The target is DNA polymerase III subunit beta from Chromatiaceae.

Target sequence: MGAAMTPDSLTLDAARRFLDTVASLYPFRQAWLFGSRARGDARPDSDLDIALLLKGPRGAFIPAKLALDDLAYDVLLETGIHIQPLPLWQDDWDLPETFPNPALIAAIRREGVPL

Starting nanobody, numbered sequentially along its chain: QVQLQESGGGLVQAGGSLRLSCAASGSIFSAGILGWYRQAPGKQRELVAVIKRERAGYADSVKGRFTISRDNAKNTVYLQMDSLRPEDTAVYYCNATDYGFERKTYWGQGTQVTVSS

Co-folded model of the target and the binder:
Amino acid sequence: MGAAMTPDSLTLDAARRFLDTVASLYPFRQAWLFGSRARGDARPDSDLDIALLLKGPRGAFIPAKLALDDLAYDVLLETGIHIQPLPLWQDDWDLPETFPNPALIAAIRREGVPL
Amino acid sequence: QVQLQESGGGLVQAGGSLRLSCAASGSIFSAGILGWYRQAPGKQRELVAVIKRERAGYADSVKGRFTISRDNAKNTVYLQMDSLRPEDTAVYYCNATDYGFERKTYWGQGTQVTVSS
Repeated sequence: MGAAMTPDSLTLDAARRFLDTVASLYPFRQAWLFGSRARGDARPDSDLDIALLLKGPRGAFIPAKLALDDLAYDVLLETGIHIQPLPLWQDDWDLPETFPNPALIAAIRREGVPL
Repeated sequence: QVQLQESGGGLVQAGGSLRLSCAASGSIFSAGILGWYRQAPGKQRELVAVIKRERAGYADSVKGRFTISRDNAKNTVYLQMDSLRPEDTAVYYCNATDYGFERKTYWGQGTQVTVSS
């Protein structure tokens, strides 16, 4: 990741708040910023896309997504920054062809900014 | 696919009230985030209000004056706007975020609100 692709401080603060809450409830080994904010072409009203590589065996996507959305919503209420979390497990990362939207995994590998 | 249709905009005098409606289709209403944004001439689009389930949030500029609510039976979200000011003049957009693998954000076409002094 190059220094020219860093998010602004308000965005980083929102991401930190979110990840601190997630870490206490849903252990993860890696998080990335991806999407328009990682590429540097975001609008002020763009979502903050955060991928989370969750520890442990593969869980059910929808329940995990809904739980992470609830935590992201707390951050939205506090900061005004809308976080779009994406839960992943090691198998999704290692075998993207089995993920329903493999292009998301490819985008994270290509443009993701470690958090 | 989600479709959103706003209604209820118009011309109103300062101090007046309007109620905006957004009829939503698709599966995102019960678990998704629904919201209202606005864009004044020459300005960037800004968040006004959001609701997820029963929990609402508001921009500082509208707190105490605007109320977001939802009617699950009608699959509709509302923005009650009271004590309107000329600064509230904008196109108001309904917004919904899908929680599936597609990760889409849906926008309505907008409804004009004009507040005269």

All structures and outcomes here are computed predictions, and none has been checked by experiment.

Problem: How does K52N/R53N, in the binder's CDR2, compare with the starting design, the initial reference?

Solution: It ranks far lower. In the reference, both basic residues form salt bridges with target D70, and binder K52 also lies against target Y73 and makes a backbone hydrogen bond with it. The variant cannot be placed reliably on the target, plausibly because two short, neutral amides cannot replace the charge pairing.

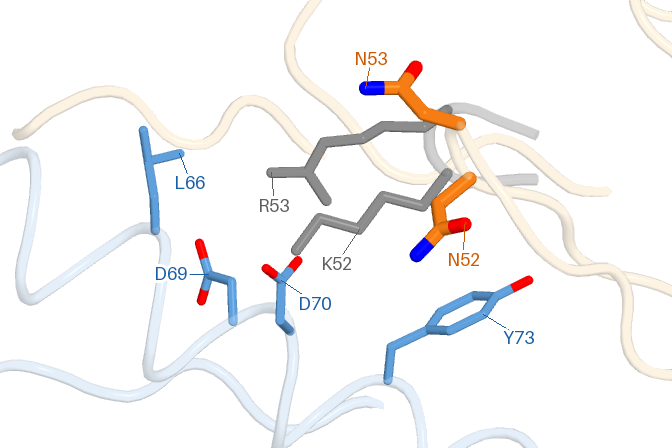
Binder K52N/R53N, with old side chains in gray and new ones in orange, beside target D69, D70 and Y73 in blue. These views use one predicted model apiece and draw its polar contacts as dashes; the discussion ignores those that don't recur across predictions.

Problem: What does T97H do in the binder's CDR3?

Solution: The ranking is about the same, so the reference stands. Threonine rests against target H82; histidine keeps that contact and adds a hydrogen bond to target D47. An extra polar contact need not help, since burying polar groups costs them their bonds to water.

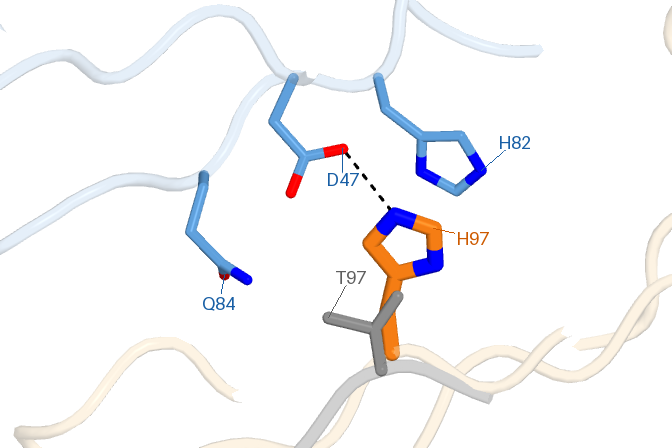
Binder T97H with target D47, H82 and Q84.

Problem: How does the binder fare with A56W/R103T, spanning CDR2 and CDR3?

Solution: This variant ranks far lower, with no dependable pose. Binder A56 only grazes target Y73 and L77, whereas binder R103 pairs with target D49, hydrogen-bonds to the backbone of target Q84 and P85, and contacts target L104. Either tryptophan's bulk or the loss of that network could be responsible.

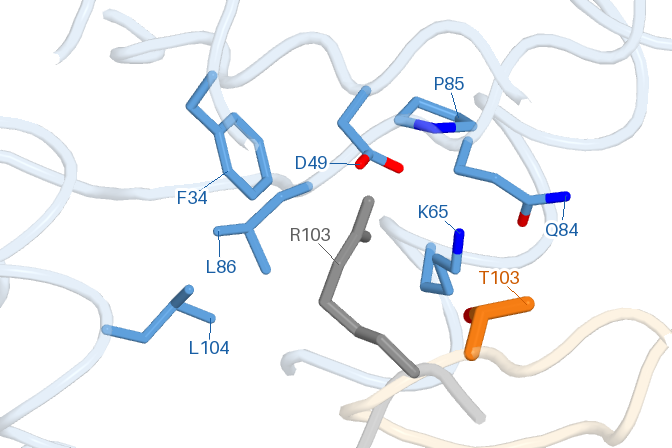
Binder R103T among target D49, K65, Q84, P85 and L104.

Problem: What follows from G57L/Y99D, in the same two loops?

Solution: It ranks far lower, and its placement is uncertain. In the reference, binder G57 skims target Y73 and L77, and binder Y99 lies against target I62 and L66. Aspartate may suit those hydrophobic neighbours poorly, and leucine may restrict a backbone that needs glycine's freedom.

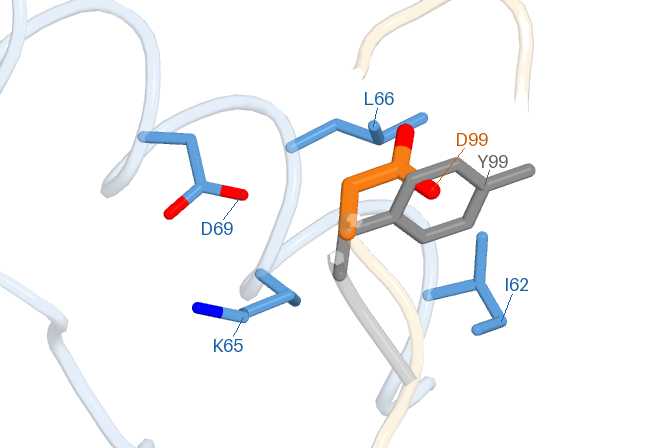
Binder Y99D near target I62, K65, L66 and D69.

Problem: Where does V50I/G57K, within CDR2, rank?

Solution: Far lower than the reference. Binder V50 makes hydrophobic contact with target Y73 and L76. Isoleucine keeps that chemistry but takes more room, and lysine adds a long, charged chain near the same helical face. Crowding is possible, though there is no trustworthy pose to show it.

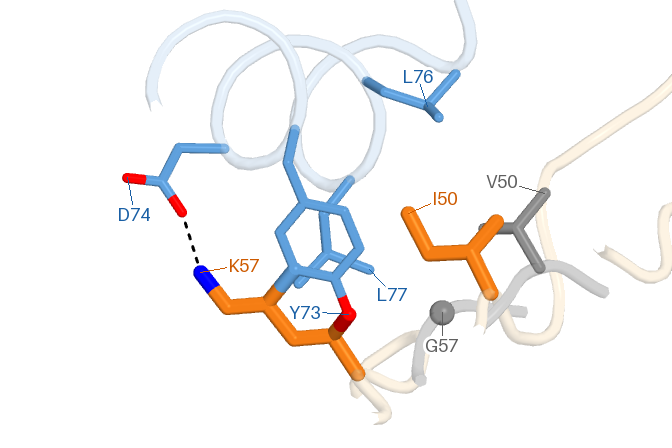
Binder V50I/G57K beside target Y73, D74, L76 and L77.

Problem: What is the effect of K52W alone in CDR2?

Solution: The variant ranks far lower and has no settled pose. Tryptophan could in principle stack against target Y73, but it cannot reproduce lysine's salt bridge to target D70. Together with K52N/R53N, this suggests that binder position 52 needs a slender, positive side chain.

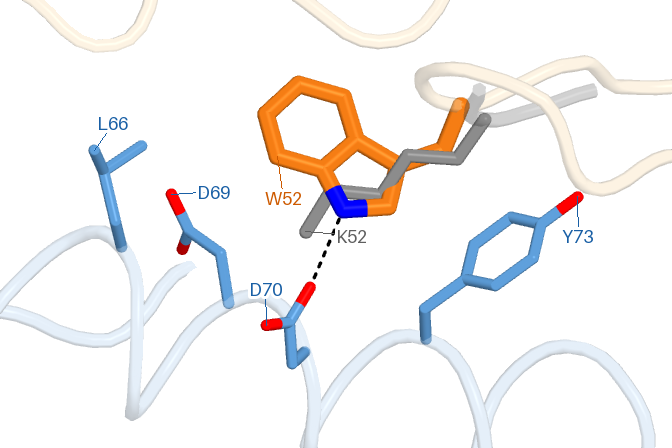
Binder K52W with target L66, D69, D70 and Y73.

Problem: How does V50A/D98S, shortening side chains in CDR2 and CDR3, compare?

Solution: It ranks lower. Alanine makes a backbone hydrogen bond with target Y73 but gives up valine's packing against target Y73 and L76. Binder D98 only brushes target Q84, and serine finds no lasting partner. Elsewhere, binder L47 gains contact with target L76 and G80, while binder R103 loses its bond to the backbone of target Q84. Reduced packing at position 50 is a plausible but unisolated cause.

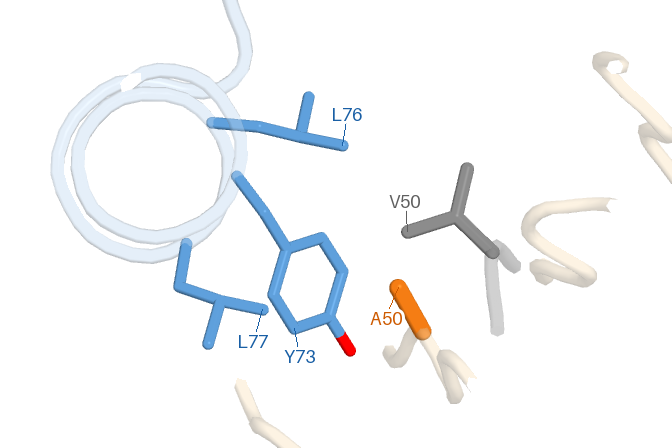
Binder V50A facing target Y73, L76 and L77.

Problem: What happens with V50I/Y99R, again in CDR2 and CDR3?

Solution: The pair ranks far lower, and no reliable complex emerges. Arginine puts a charge where tyrosine meets hydrophobic target I62 and L66, while isoleucine enlarges the residue facing target Y73 and L76. Both V50I variants fare badly, but each carries a second substitution.

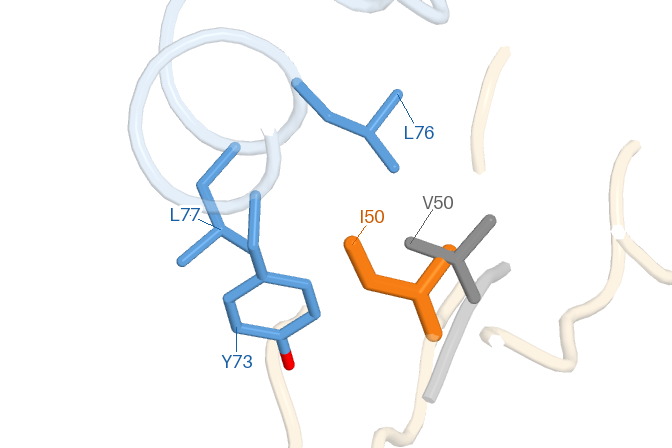
Binder V50I facing target Y73, L76 and L77.

Problem: How does CDR2 respond to R55K/G57N?

Solution: This variant ranks far lower, with its pose unresolved. Binder R55 forms a salt bridge with target D74 and engages target Y73 through packing and a backbone hydrogen bond. Lysine keeps the charge but lacks arginine's flat guanidinium group, so either that shape or the glycine at binder position 57 may matter.

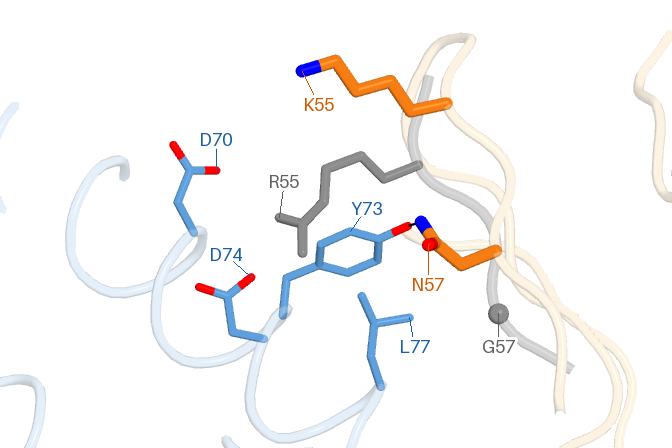
Binder R55K/G57N beside target D70, Y73, D74 and L77.

Problem: And R55S/G57L, at the same binder positions?

Solution: It also ranks far lower and cannot be positioned with confidence. Serine has neither the charge to pair with target D74 nor much surface to lay against target Y73. Glycine is again replaced at the same time, so the two effects remain entangled.

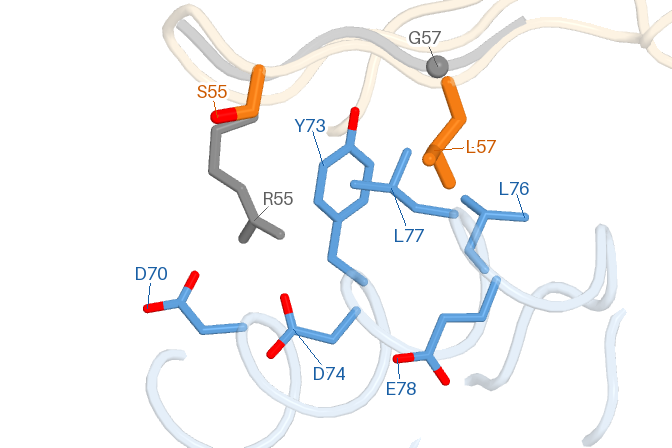
Binder R55S/G57L, laid onto the earlier design's pose, near target Y73, D74, L76 and L77.

Problem: What does Y99G/T105N do within CDR3?

Solution: It ranks higher and becomes the reference, carrying both substitutions forward. Glycine gives up tyrosine's contacts with target I62 and L66 and only skims target K65 and D69. Asparagine hydrogen-bonds to target D47, which threonine hardly reaches. The new bond or a more flexible loop could explain the gain; either way, the tyrosine is dispensable here.

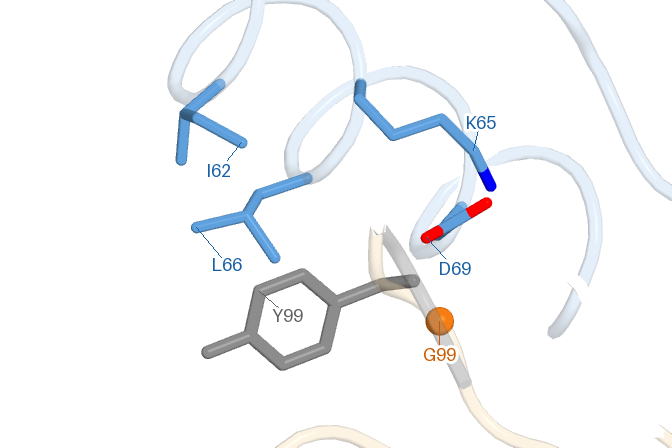
Binder Y99G near target I62, K65, L66 and D69.

Problem: How does F29Y, adding a hydroxyl in CDR1, affect the design?

Solution: The variant ranks lower. Neither ring keeps a consistent contact with the target, so the contacts do not explain the result.

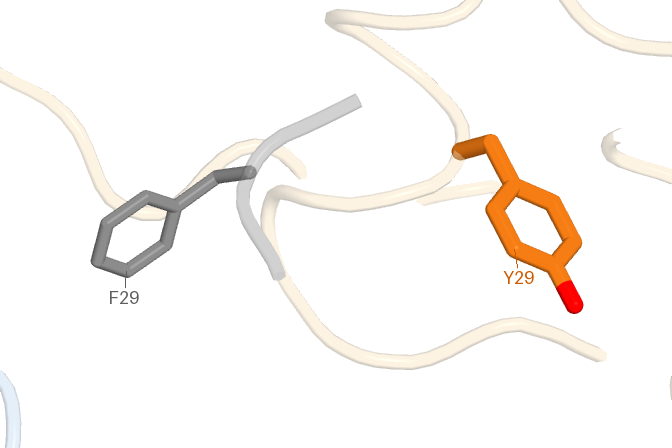
Binder F29Y, with the old binder laid onto the new pose and no target residue close enough to draw.

Problem: Where does A56P/R103D, across CDR2 and CDR3, rank?

Solution: Higher, and both substitutions enter the reference. Proline, like alanine, only grazes target Y73 and L77. The pose shifts, and binder residue 103 leaves target D49 and the like-charged K65 to hydrogen-bond with target S36, S46 and the backbone of D47, despite that residue's negative charge. Binder F101 trades target F61 and P100 for F34, and binder Y37 and G99 gain hydrogen bonds with target H82 and K65, respectively. Serine hydroxyls suit a carboxylate, but proline's stiffening of CDR2 may contribute too.

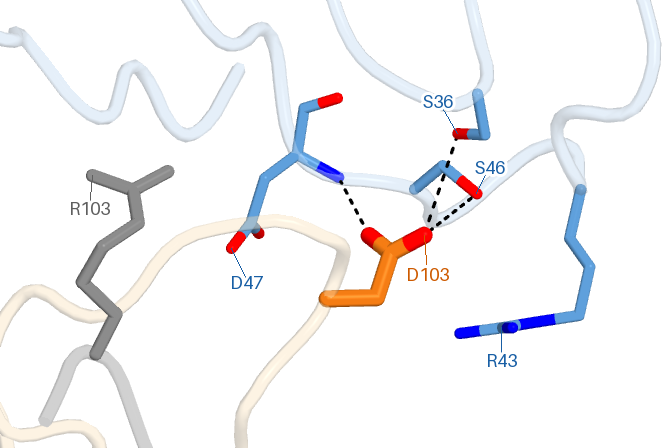
Binder R103D, with the old binder laid onto the new pose, beside target S36, R43, S46 and D47.

Problem: What comes of G57L/D103L, placing leucines in CDR2 and CDR3?

Solution: It ranks far lower. Both leucines find hydrophobic partners in a shifted pose: binder L57 meets target L76 and L77, and binder L103 meets target F34, L86 and L104. However, aspartate's hydrogen bonds disappear, and binder I33 and V50 lose target L76. The new packing seems to come at the expense of more useful contacts.

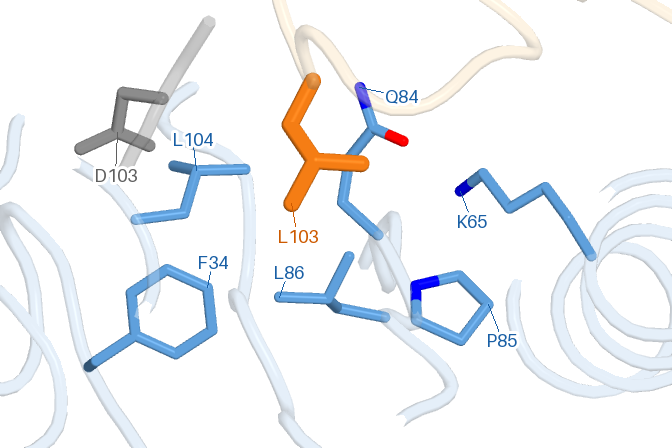
Binder D103L, with the old binder laid onto the new pose, among target F34, L86 and L104.

Problem: How does R53G/D103R, which returns arginine to CDR3 and removes one from CDR2, compare?

Solution: The variant ranks lower. Glycine forfeits the salt bridge to target D70. As the pose shifts, binder R103 regains target D49 in place of aspartate's bonds to target S36 and S46, and binder F101 moves from target F34 back to F61. Either substitution could account for the decline.

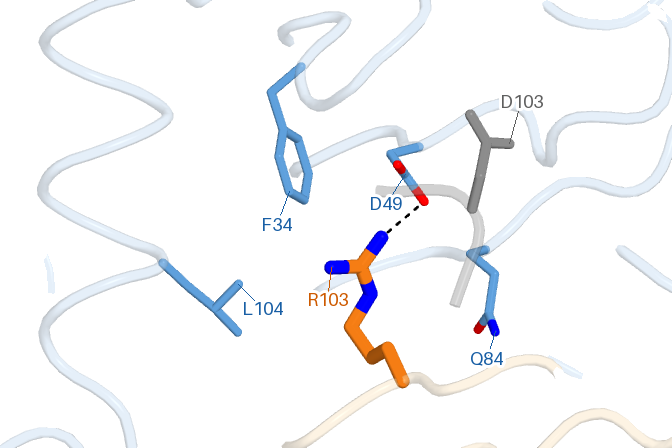
Binder D103R, with the old binder laid onto the new pose, near target F34, D49, Q84 and L104.

Problem: What is the effect of N105H alone in CDR3?

Solution: It ranks far higher and becomes the reference. By this stage, binder N105 makes only glancing contact with target D47. Histidine hydrogen-bonds to that aspartate and lies against both it and target H82, while binder I33 also gains contact with target H82. The imidazole ring probably suits this site because it offers a polar group and a flat packing surface together.

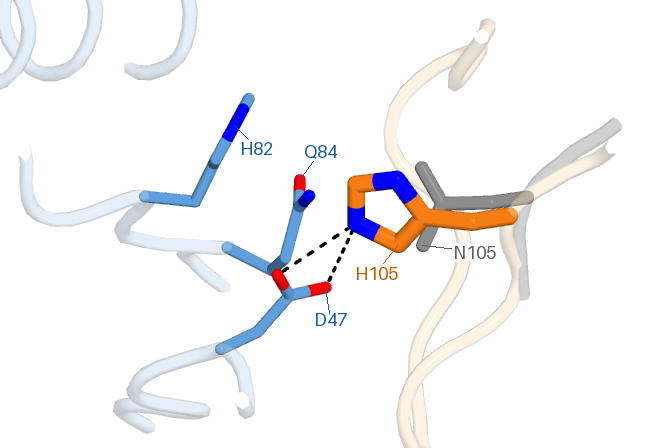
Binder N105H with target D47, H82 and Q84.

Problem: How does the binder fare with K52F/R55V in CDR2?

Solution: This pair ranks far lower and yields no credible pose. In the reference, both residues contact target Y73, with lysine bridging to target D70 and arginine to target D74. Hydrophobic replacements cannot pair with those acids, which again suggests that this helical face favors positive partners.

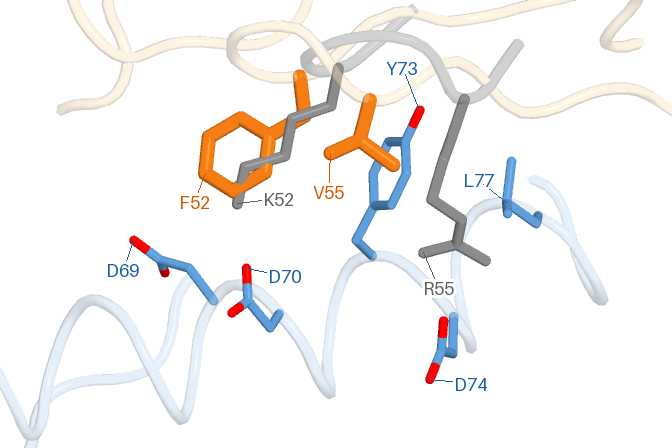
Binder K52F/R55V beside target D70, Y73 and D74.

Problem: What does A59L change in CDR2?

Solution: The ranking is essentially level, and the substitution is not kept. Neither alanine nor leucine holds a stable contact with the target, consistent with a position outside the interface.

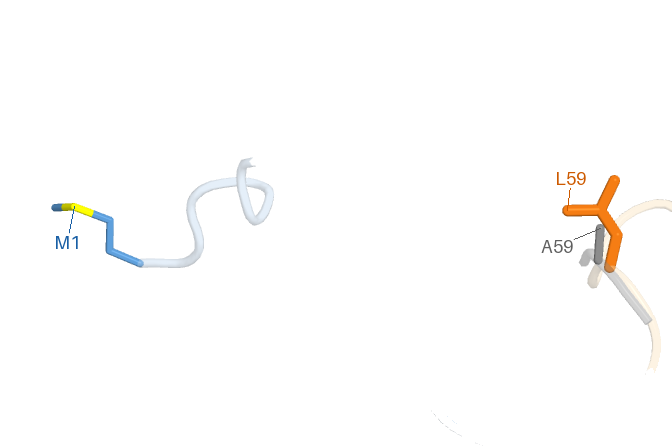
Binder A59L with target M1.

Problem: Where does I33H/E102N, in CDR1 and CDR3, rank?

Solution: Far lower than the reference. Binder I33 spans target Y73, L76 and H82, whereas histidine retains only Y73. Binder E102 has a salt bridge to target R39 and a backbone hydrogen bond with target D49, and asparagine keeps neither. Target D45 gains hydrogen bonds with binder H105 and W107 but loses its salt bridge to binder R45. Lost packing and lost charge pairing may both contribute.

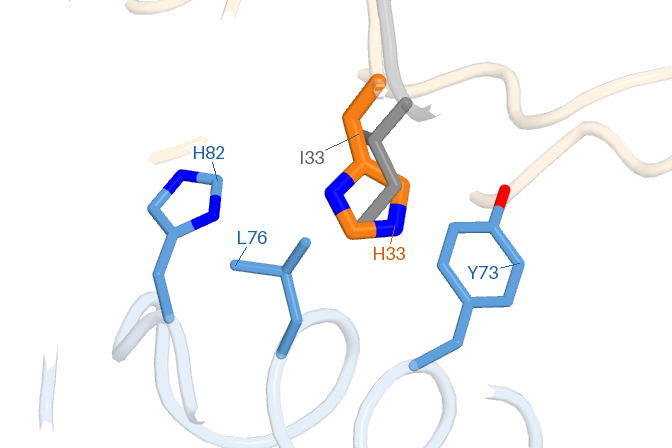
Binder I33H facing target Y73, L76 and H82.

The best design overall carries A56P/Y99G/R103D/T105H. It ranks far higher than the start, and its interface is predicted with confidence.

Final sequence: QVQLQESGGGLVQAGGSLRLSCAASGSIFSAGILGWYRQAPGKQRELVAVIKRERPGYADSVKGRFTISRDNAKNTVYLQMDSLRPEDTAVYYCNATDGGFEDKHYWGQGTQVTVSS

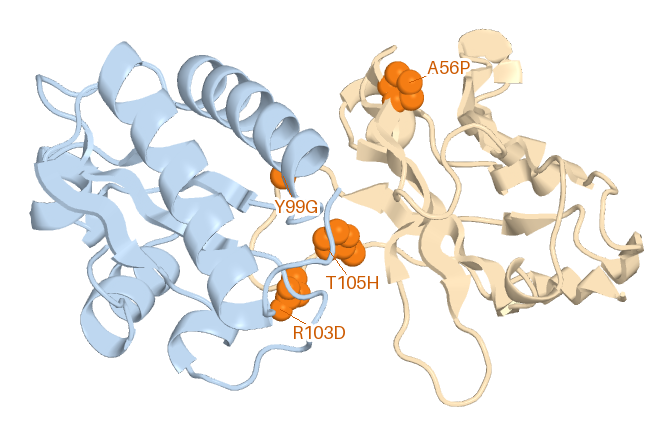
The whole final complex, with the target pale blue, the binder pale orange and side chains that differ from the start as orange spheres.

The predictions favor a binder that meets the target's acidic helical face with long, positive side chains: binder K52 and R53 for target D70, and binder R55 for target D74. Of these, only K52 is varied alone. Beside them, medium-sized hydrophobic residues, binder I33 and V50, cover target Y73 and L76.

In CDR3, the clearest predicted preference is histidine at 105, bonding to target D47 and resting against target H82. The favored arrangement also has a short hydrogen-bond acceptor, binder D103, at target S36 and S46; an acid, binder E102, at target R39; and an aromatic ring, binder F101, against target F34, L86 and L104. Binder G99 and P56 accompany gains without being isolated, while framework Y37 and R45 engage target H82 and D45.

The predictions argue against stripping positive charge from CDR2 and against adding hydrophobic contacts that displace polar ones. They also favor keeping binder F29, V50 and G57. Every variant that replaces that glycine ranks far lower, although always in company with another substitution.